# Substitution series for a nanobody designed against cobalt chelatase

Target, cobalt chelatase: MTNKVVVCNGCCCGRVEKGHSEVPVDLLKDAWYKYGLEDDVKLTISDCLGPCSMHNVSLLKTSHGHTWLGKLSENEHFEALIEWALSVSSDGDSAELPELLEAHRFVRDESNS

Starting binder, a 123-residue nanobody (VHH): QVQLVESGGGVVQPGRSLRLSCAASGFDDSDLSIGWYRQAPGKQRELVASIRILTGGLNYADSVKGRFTISRDNSKNTMYLQMNSLKPEDTAVYYCARSHSVYLRRESDANYWGQGTQVTVSS

The two are predicted to dock like this:
């Protein structure tokens, strides 16, 4: 099972021309390279993850399930994704969600929760 | 060995300034934040200021905003806290800290501590 961070940058995410917050893709890619995270956690930049009302959206995937994160609007939110990936690399897929991101967790209306 | 060493504490009159330094050695490359905490007698250790390592983003406690400035000299592996307009309420032991966490708030958020340096503000 491959752990993943899926970051939306398209559709409604990263749309600065609509007054939405920028998604710092280079920060994320640089960190994945710097820390060698690809061995333990895959980073995927996706065009759309919906729902648009929760922009900017990201998704964390592990063997324990999915964690949906929304309203990611500041660099510190995306830095916390890096923190999570580092903790997975060191502690495994049971790593806790960084506290900063707990307020950004939301329930996605999917067929299975 | 990871080592953090504070210096620059002392006794000063209200309204004066001090500059604290924290020299670091043996740091883990996975650190995401560094900062200063303080602890007054009988009180909890509280965050004063922090720097997010990857972006340089700064955070300050409300009680020190506009008076304290945190900075870092990467070439010297040293962090500083410039404390201006000091008040008696700023009297505390000041600790430098580093963390694998982006979000520093509570004592439990920090992974490593220095031994502390006393700052006393009194007439």
């Amino acid at each position: 099972m491959t752990n993943k961070v899926v970051v939306c940058n398209g559709c409604c995410c990263g749309r600065v021309e609509k007054g939405h917050s920028e998604v710092p893709v280079d920060l994320l890619k640089d960190a994945w390279y710097k820390y060698g995270l690809e061995d333990d956690v895959k980073l995927t930049i996706s065009d759309c993850l919906g729902p648009c009302s929760m922009h900017n959206v990201s998704l964390l995937k592990t063997s324990h399930g999915h964690t949906w994160l929304g309203k990611l609007s500041e660099n510190e939110h995306f830095e916390a994704l890096i923190e999570w990936a580092l903790s997975v690399s060191s502690d495994g897929d049971s790593a806790e969600l960084p506290e900063l991101l707990e307020a950004h967790r939301f329930v996605r209306d999917e067929s299975n929760s | 060995q990871v080592q953090l060493v504070e210096s620059g504490g002392g006794v000063v009159q209200p309204g004066r300034s001090l500059r604290l330094s924290c020299a670091a050695s043996g740091f883990d490359d996975s650190d995401l934040s560094i900062g200063w905490y303080r602890q007054a007698p009988g009180k909890q250790r509280e965050l004063v200021a922090s720097i997010r390592i990857l972006t340089g983003g700064l955070n300050y406690a409300d009680s020190v905003k506009g008076r304290f400035t945190i900075s870092r000299d990467n070439s010297k592996n040293t962090m500083y806290l410039q404390m201006n307009s000091l008040k008696p309420e700023d009297t505390a032991v000041y600790y430098c800290a580093r963390s694998h966490s982006v979000y520093l708030r509570r004592e439990s958020d920090a992974n490593y501590w220095g031994q502390g340096t006393q700052v006393t503000v009194s007439s």

The site was a helical surface on which the target's acidic Glu76, Glu79, Glu83 and Glu99 lay among the largely nonpolar Leu27, Tyr35, Ile82, Leu86 and Leu100. The binder met it with all three complementarity-determining regions (CDRs). Every structure and binding outcome described here was computed rather than measured.

Residues are numbered sequentially along each chain, not by an antibody scheme. In each round, substitutions were made in the best binder so far, called the incumbent.

## Round 1: L32Y

Binder Leu32, in CDR1, rested against target Glu83 and Leu86. Binding was evaluated for L32Y, which was predicted to hurt it severely. The variant could not be placed reliably on the target, possibly because a rigid, hydroxyl-bearing ring was too large for the space leucine had filled. The starting design remained the incumbent.

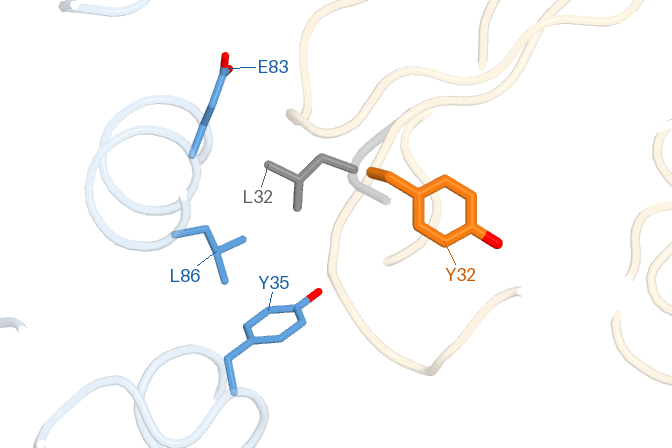
L32Y is overlaid on the earlier pose, with the old side chain gray, the new one orange, and target Tyr35, Glu83 and Leu86 blue. Only one of the repeated predictions is pictured each time, with dashes for its possible hydrogen bonds; some don't hold up in repeat predictions, and the text doesn't count them.

## Round 2: L54I

In CDR2, binder Leu54 lay against target Tyr35 and Ile82. Modelling suggested that L54I greatly hindered recognition of the target, and leucine was kept. No dependable binding geometry emerged. Isoleucine is as large and nonpolar as leucine but branches nearer the backbone, so shape was the likely problem.

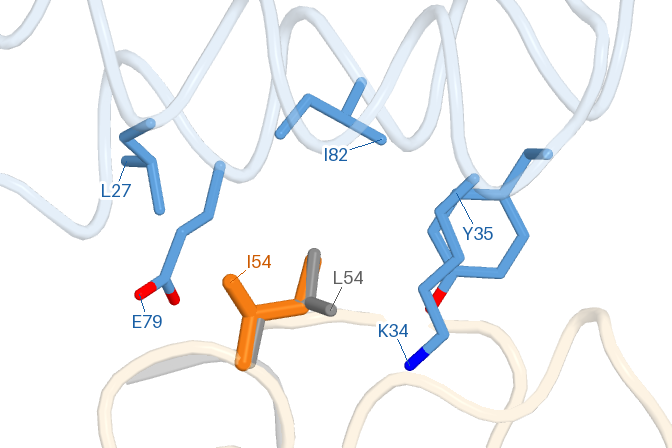
L54I is shown with target Leu27, Lys34, Tyr35, Glu79 and Ile82.

## Round 3: T55H

Binder Thr55, also in CDR2, touched target Leu27 and Glu79 and hydrogen-bonded to the latter. With T55H, the binder was expected to bind far worse, so the incumbent stood. The variant's contacts were uncertain. Histidine can form hydrogen bonds, but its ring probably could not reproduce the short reach of the threonine hydroxyl.

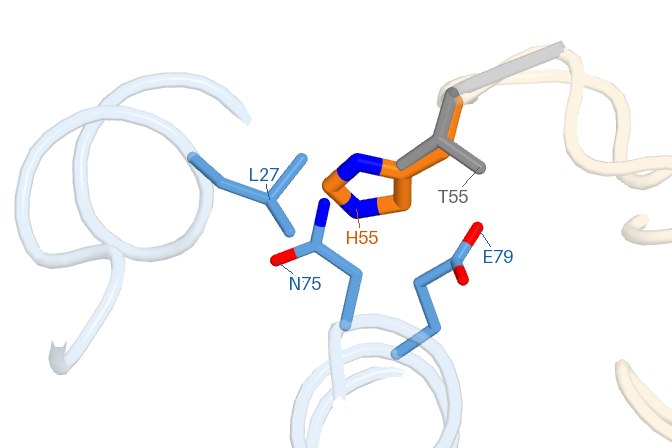
T55H is overlaid on the earlier pose beside target Leu27, Asn75 and Glu79.

## Round 4: V102L

In CDR3, binder Val102 sat against target Glu76 and Glu79 and made a backbone hydrogen bond to Glu83. The computed call for V102L was greatly weakened binding relative to the incumbent, and valine stayed. No convincing complex was obtained. The extra carbon may have crowded a spot where the loop approached the target closely.

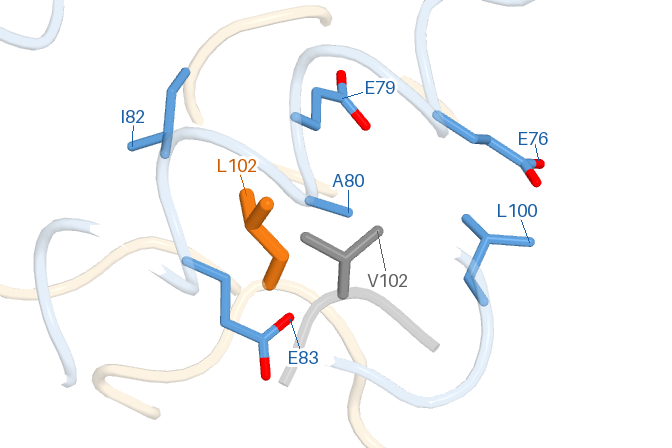
V102L is shown with target Glu76, Glu79, Ala80, Ile82, Glu83 and Leu100.

## Round 5: T55K

Lysine replaced binder Thr55, the neighbour of target Leu27 and hydrogen-bond partner of Glu79. The binder with T55K was predicted to underperform the incumbent by a wide margin and was dropped, with its position on the target unresolved. A positive charge might seem suited to glutamate, but lysine, like histidine, was probably too large here.

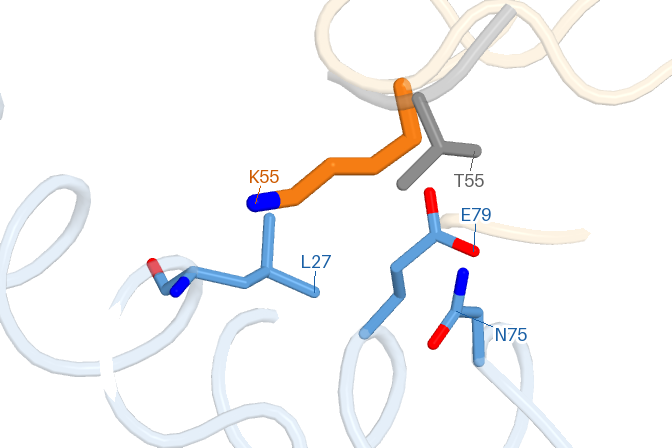
T55K is overlaid on the earlier pose beside target Leu27, Asn75 and Glu79.

## Round 6: D29I+H100A

Binder Asp29 in CDR1 only grazed target Tyr35, and binder His100 in CDR3 had similarly slight contact with target Glu83. In the prediction, the D29I+H100A variant engaged the target far less strongly than the incumbent did, and neither substitution was kept. The variant had no trustworthy placement. The faint original contacts did not explain the loss, which could not be assigned to either change.

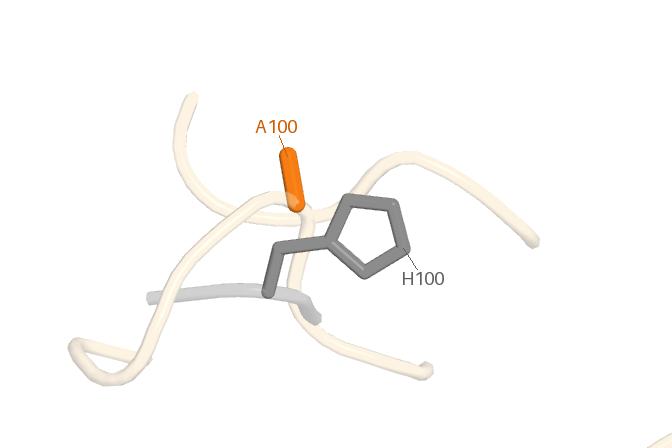
H100A is overlaid on the earlier pose, with no target residue near enough to draw.

## Round 7: R52N+L54Q

In CDR2, binder Arg52 lay against target Glu76 and Glu79 and formed salt bridges with both, while binder Leu54 contacted target Tyr35 and Ile82. Evaluation of R52N+L54Q predicted severe harm to binding, so the incumbent was retained. The new interface could not be defined. The pair removed a complementary charge and made a nonpolar contact polar, and either change might have been responsible.

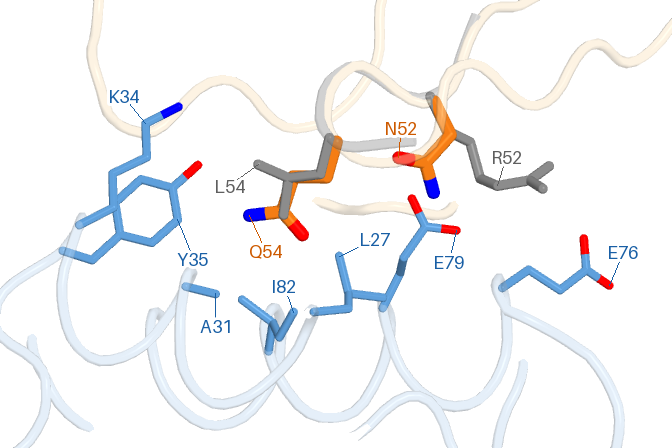
R52N+L54Q is overlaid on the earlier pose among target residues including Tyr35, Glu76, Glu79 and Ile82.

## Round 8: V102K

Lysine was placed at binder position 102, where valine adjoined target Glu76 and Glu79 and bonded through its backbone to Glu83. The model suggested that V102K strongly hindered recognition, and it was discarded. No reliable docked arrangement was found. As with leucine, a longer side chain seemed to fit poorly, even when its charge complemented the surrounding glutamates.

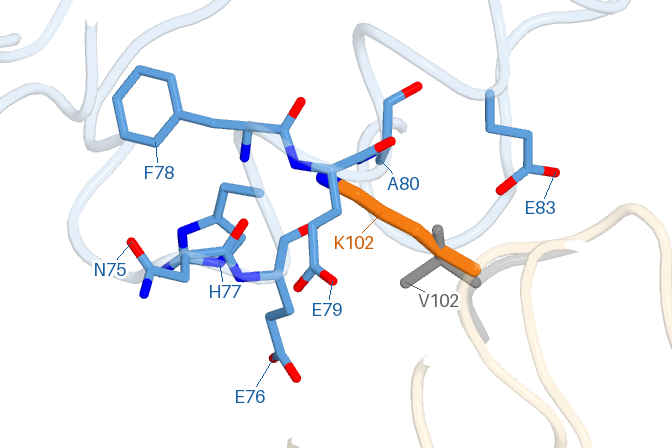
V102K is overlaid on the earlier pose among target residues including Glu76, Glu79, Ala80 and Glu83.

## Round 9: L32K

This substitution put lysine in place of binder Leu32, which leaned on target Glu83 and Leu86. With L32K, the binder was expected to bind far worse, and Leu32 was kept. The modelled complex was too uncertain to show any pairing with target Glu83. Together with L32Y, the result suggested a preference for a medium-sized aliphatic side chain.

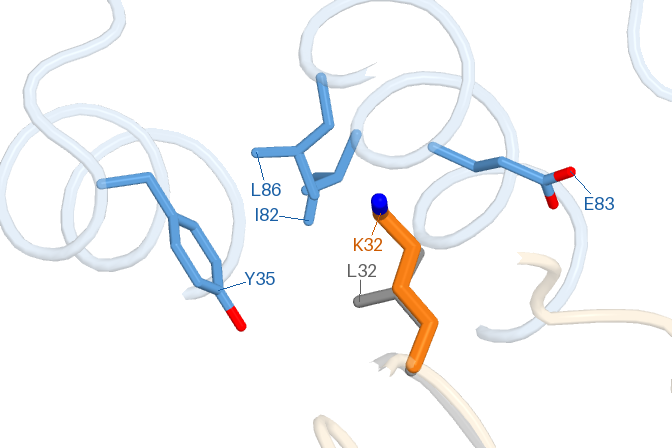
L32K is overlaid on the earlier pose beside target Tyr35, Ile82, Glu83 and Leu86.

## Round 10: D31I

Binder Asp31, in CDR1, made only marginal contact with target Tyr35. For D31I, the computed call was improved binding, and the variant became the incumbent. Ile31 remained just as marginal to target Tyr35, so direct contacts did not explain the gain. Removing a negative charge from a binder facing an acidic surface may have helped.

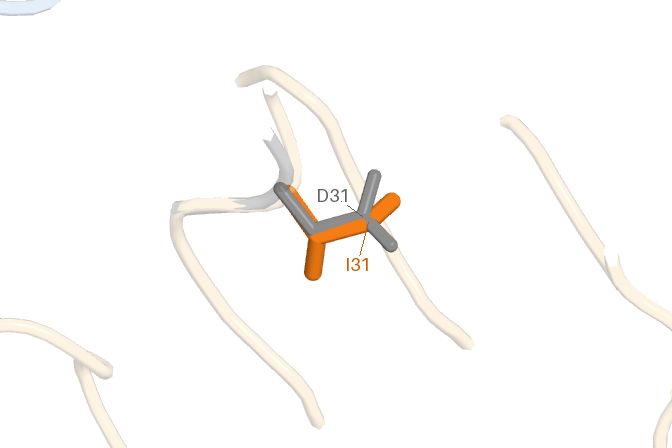
D31I is shown with no target residue near enough to draw.

## Round 11: I31R+T55V

Binder Ile31 brushed target Tyr35, while binder Thr55 still touched target Leu27 and hydrogen-bonded to Glu79. The binder with I31R+T55V was predicted to fall far short of the incumbent and was set aside. Its orientation was indeterminate. Valine resembles threonine in shape but lacks the hydroxyl, making a lost hydrogen bond a plausible cause, although the arginine's effect could not be separated.

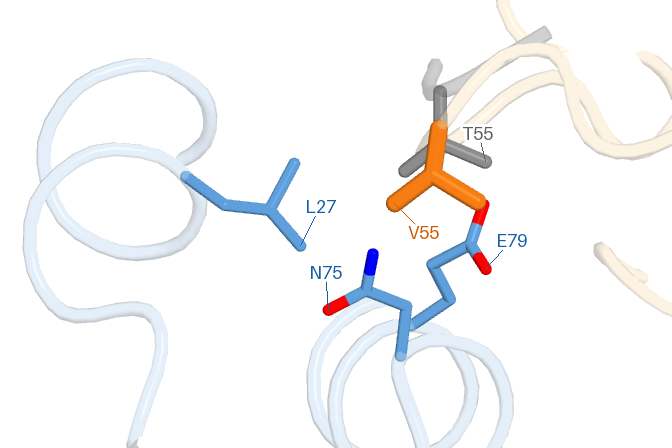
T55V is overlaid on the earlier pose beside target Leu27, Asn75 and Glu79.

## Round 12: H100K

Binder His100, in CDR3, scarcely reached target Glu83. Binding was evaluated for H100K, which was predicted to help, and it joined D31I in the incumbent. Lys100 also made little contact with target Glu83, leaving no clear structural explanation. Lysine is more consistently charged than histidine, so longer-range attraction to the acidic site was one possibility.

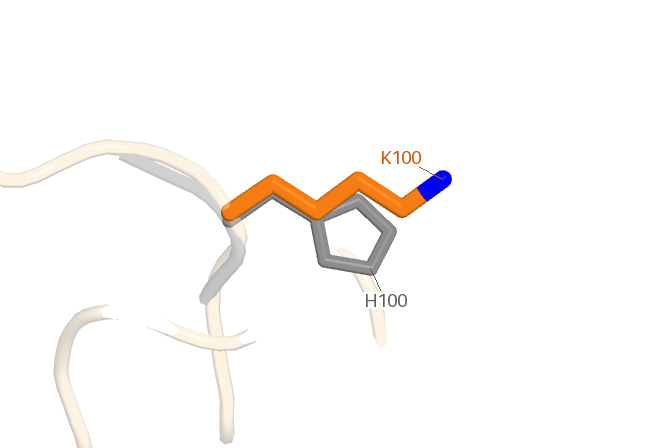
H100K is shown with no target residue within drawing distance.

## Round 13: D29V

Binder Asp29 lay at the edge of the interface, just touching target Tyr35. Modelling suggested that D29V greatly hindered recognition, and aspartate was retained. No credible complex resulted, and so light a contact did not account for the loss. Aspartate may have supported the CDR1 conformation in a way that branched nonpolar residues could not, which would also fit round 6.

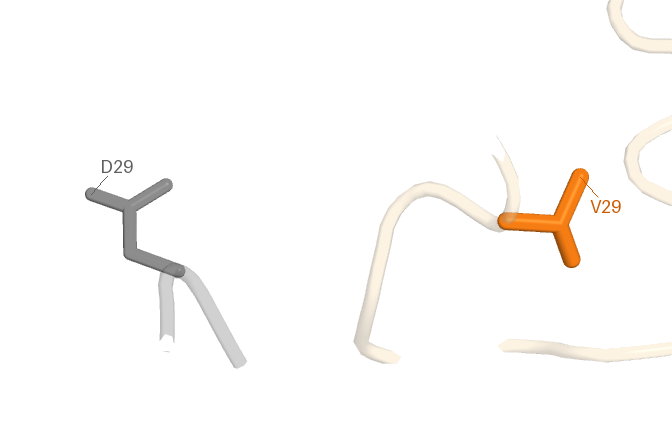
D29V is overlaid on the earlier pose, with no target residue near enough to draw.

## Round 14: L54F

In the incumbent, binder Leu54 contacted target Lys34 as well as Tyr35 and Ile82. With L54F, binding was expected to be far worse, so leucine stayed. The variant's contacts could not be established. Both an aromatic ring and the isomer isoleucine had now fared poorly, suggesting that leucine's particular shape mattered beyond its hydrophobicity.

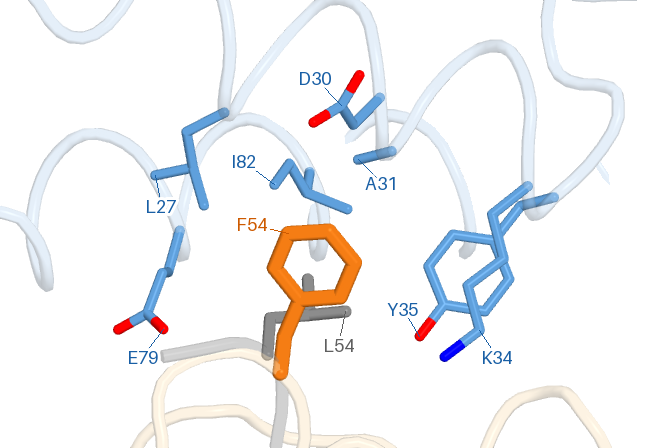
L54F is shown among target residues including Leu27, Lys34, Tyr35 and Ile82.

## Round 15: R52I

Isoleucine replaced binder Arg52, which bridged target Glu76 and Glu79. The predicted call for R52I was sharply weakened binding relative to the incumbent, and it was not carried forward. No well-defined interface was obtained. A short, uncharged side chain cannot form salt bridges, and their loss was the likely cause, as it may also have been in round 7.

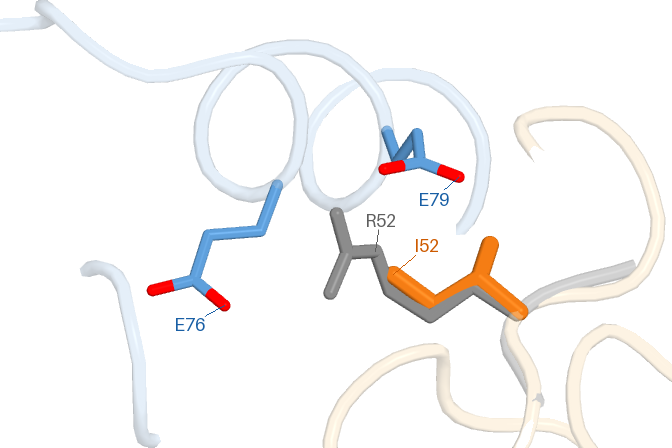
R52I is overlaid on the earlier pose beside target Glu76 and Glu79.

## Round 16: R52K

Binder Arg52, paired with target Glu76 and Glu79, was next exchanged for lysine. The binder with R52K was predicted to underperform the incumbent severely, and arginine was kept. The variant's placement was unreliable despite the conserved charge. Arginine's broad, flat guanidinium group can probably span both carboxylates in a way that lysine's single amino group cannot.

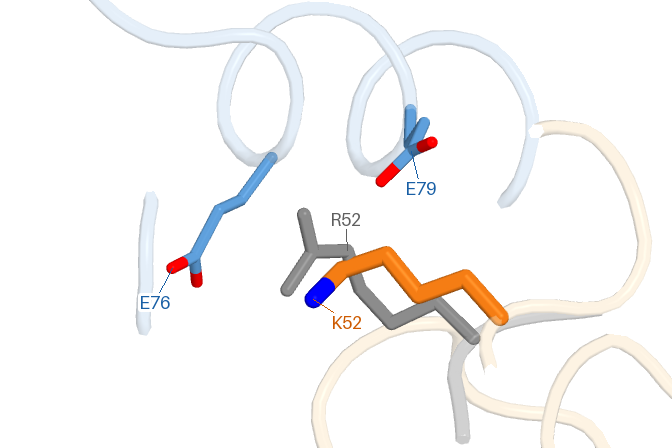
R52K is shown with target Glu76 and Glu79.

## Round 17: S30H+S101R

Binder Ser30 in CDR1 lightly touched target Leu86, and binder Ser101 in CDR3 lightly touched target Glu83. The S30H+S101R variant was predicted to engage the target more strongly than the incumbent did, and replaced it. Binder His30 now rested against target Leu86, and binder Arg101 against target Glu83, though without an identified salt bridge. The larger side chains plausibly filled space left open by the serines, but their separate contributions were unknown.

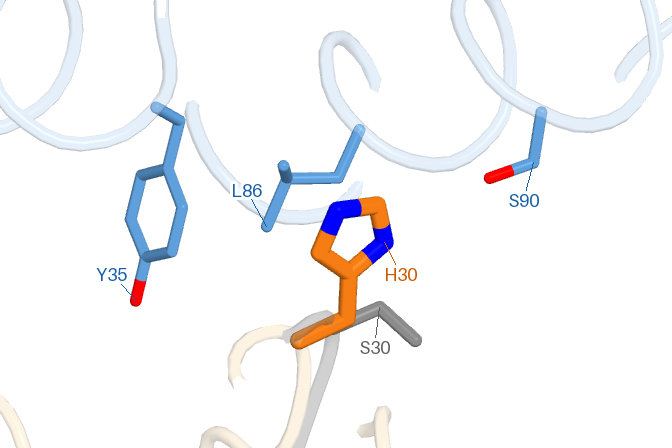
S30H is shown with target Tyr35, Leu86 and Ser90.

## Round 18: V102R+R105K

Binder Val102 still adjoined target Glu76 and Glu79 and bonded through its backbone to Glu83. Further along CDR3, binder Arg105 formed a salt bridge with target Glu99. On evaluation, V102R+R105K was predicted to hurt binding greatly, and the incumbent stood. The bound geometry was unresolved. Crowding at position 102 would agree with the leucine and lysine results, although R105K may have contributed.

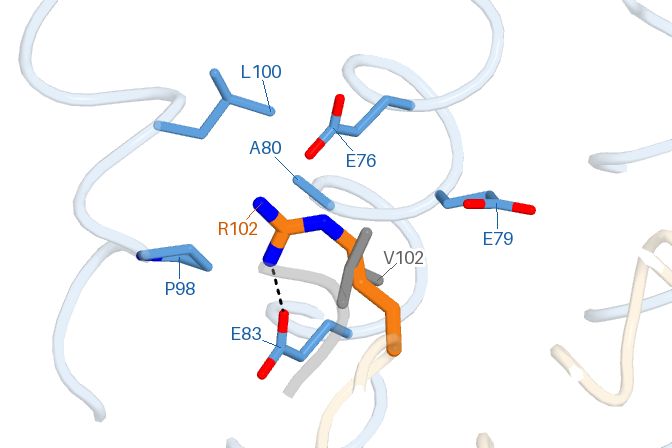
V102R is shown with target Glu76, Glu79, Ala80, Glu83, Pro98 and Leu100.

## Final design and preferences of the target

The best design carried S30H+D31I+H100K+S101R. It was predicted to bind far better than the starting nanobody, and its interface was modelled with confidence.

Final sequence: QVQLVESGGGVVQPGRSLRLSCAASGFDDHILSIGWYRQAPGKQRELVASIRILTGGLNYADSVKGRFTISRDNSKNTMYLQMNSLKPEDTAVYYCARSKRVYLRRESDANYWGQGTQVTVSS

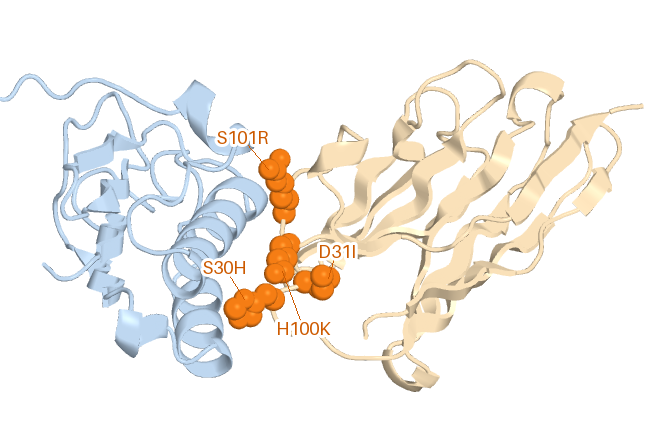
The whole final complex is shown with the target pale blue, the binder pale orange, and the side chains that differ from the start as orange spheres.

The predictions favored a closely fitted core of binder Leu32, Arg52, Leu54, Thr55 and Val102. Leucine was preferred at position 32, against target Glu83 and Leu86, and at position 54, against target Ile82. Position 52 called for arginine to bridge target Glu76 and Glu79, and position 55 for a small hydroxyl-bearing residue to hydrogen-bond to target Glu79. Compact valine suited position 102, with its backbone hydrogen bond to target Glu83.

Around this core, binder Asp29 made a backbone hydrogen bond to target Tyr35 in the final model and appeared worth preserving. Binder Tyr103 contacted target Leu100, while binder Arg105 and Arg106 formed salt bridges with target Glu99, which also lay near the like-charged binder Asp109. None of these four CDR3 residues was varied alone, so their importance remained open.

The predicted gains came from positions that had made little contact: isoleucine at binder position 31, lysine at 100, and histidine at 30 together with arginine at 101. Added positive charge was thus accepted at the margins of this acidic site, whereas lysine was disfavored at positions 32, 52, 55 and 102. The predictions also argued against bulkier core residues, a branched nonpolar residue at position 29, and even conservative core exchanges such as L54I and V102L.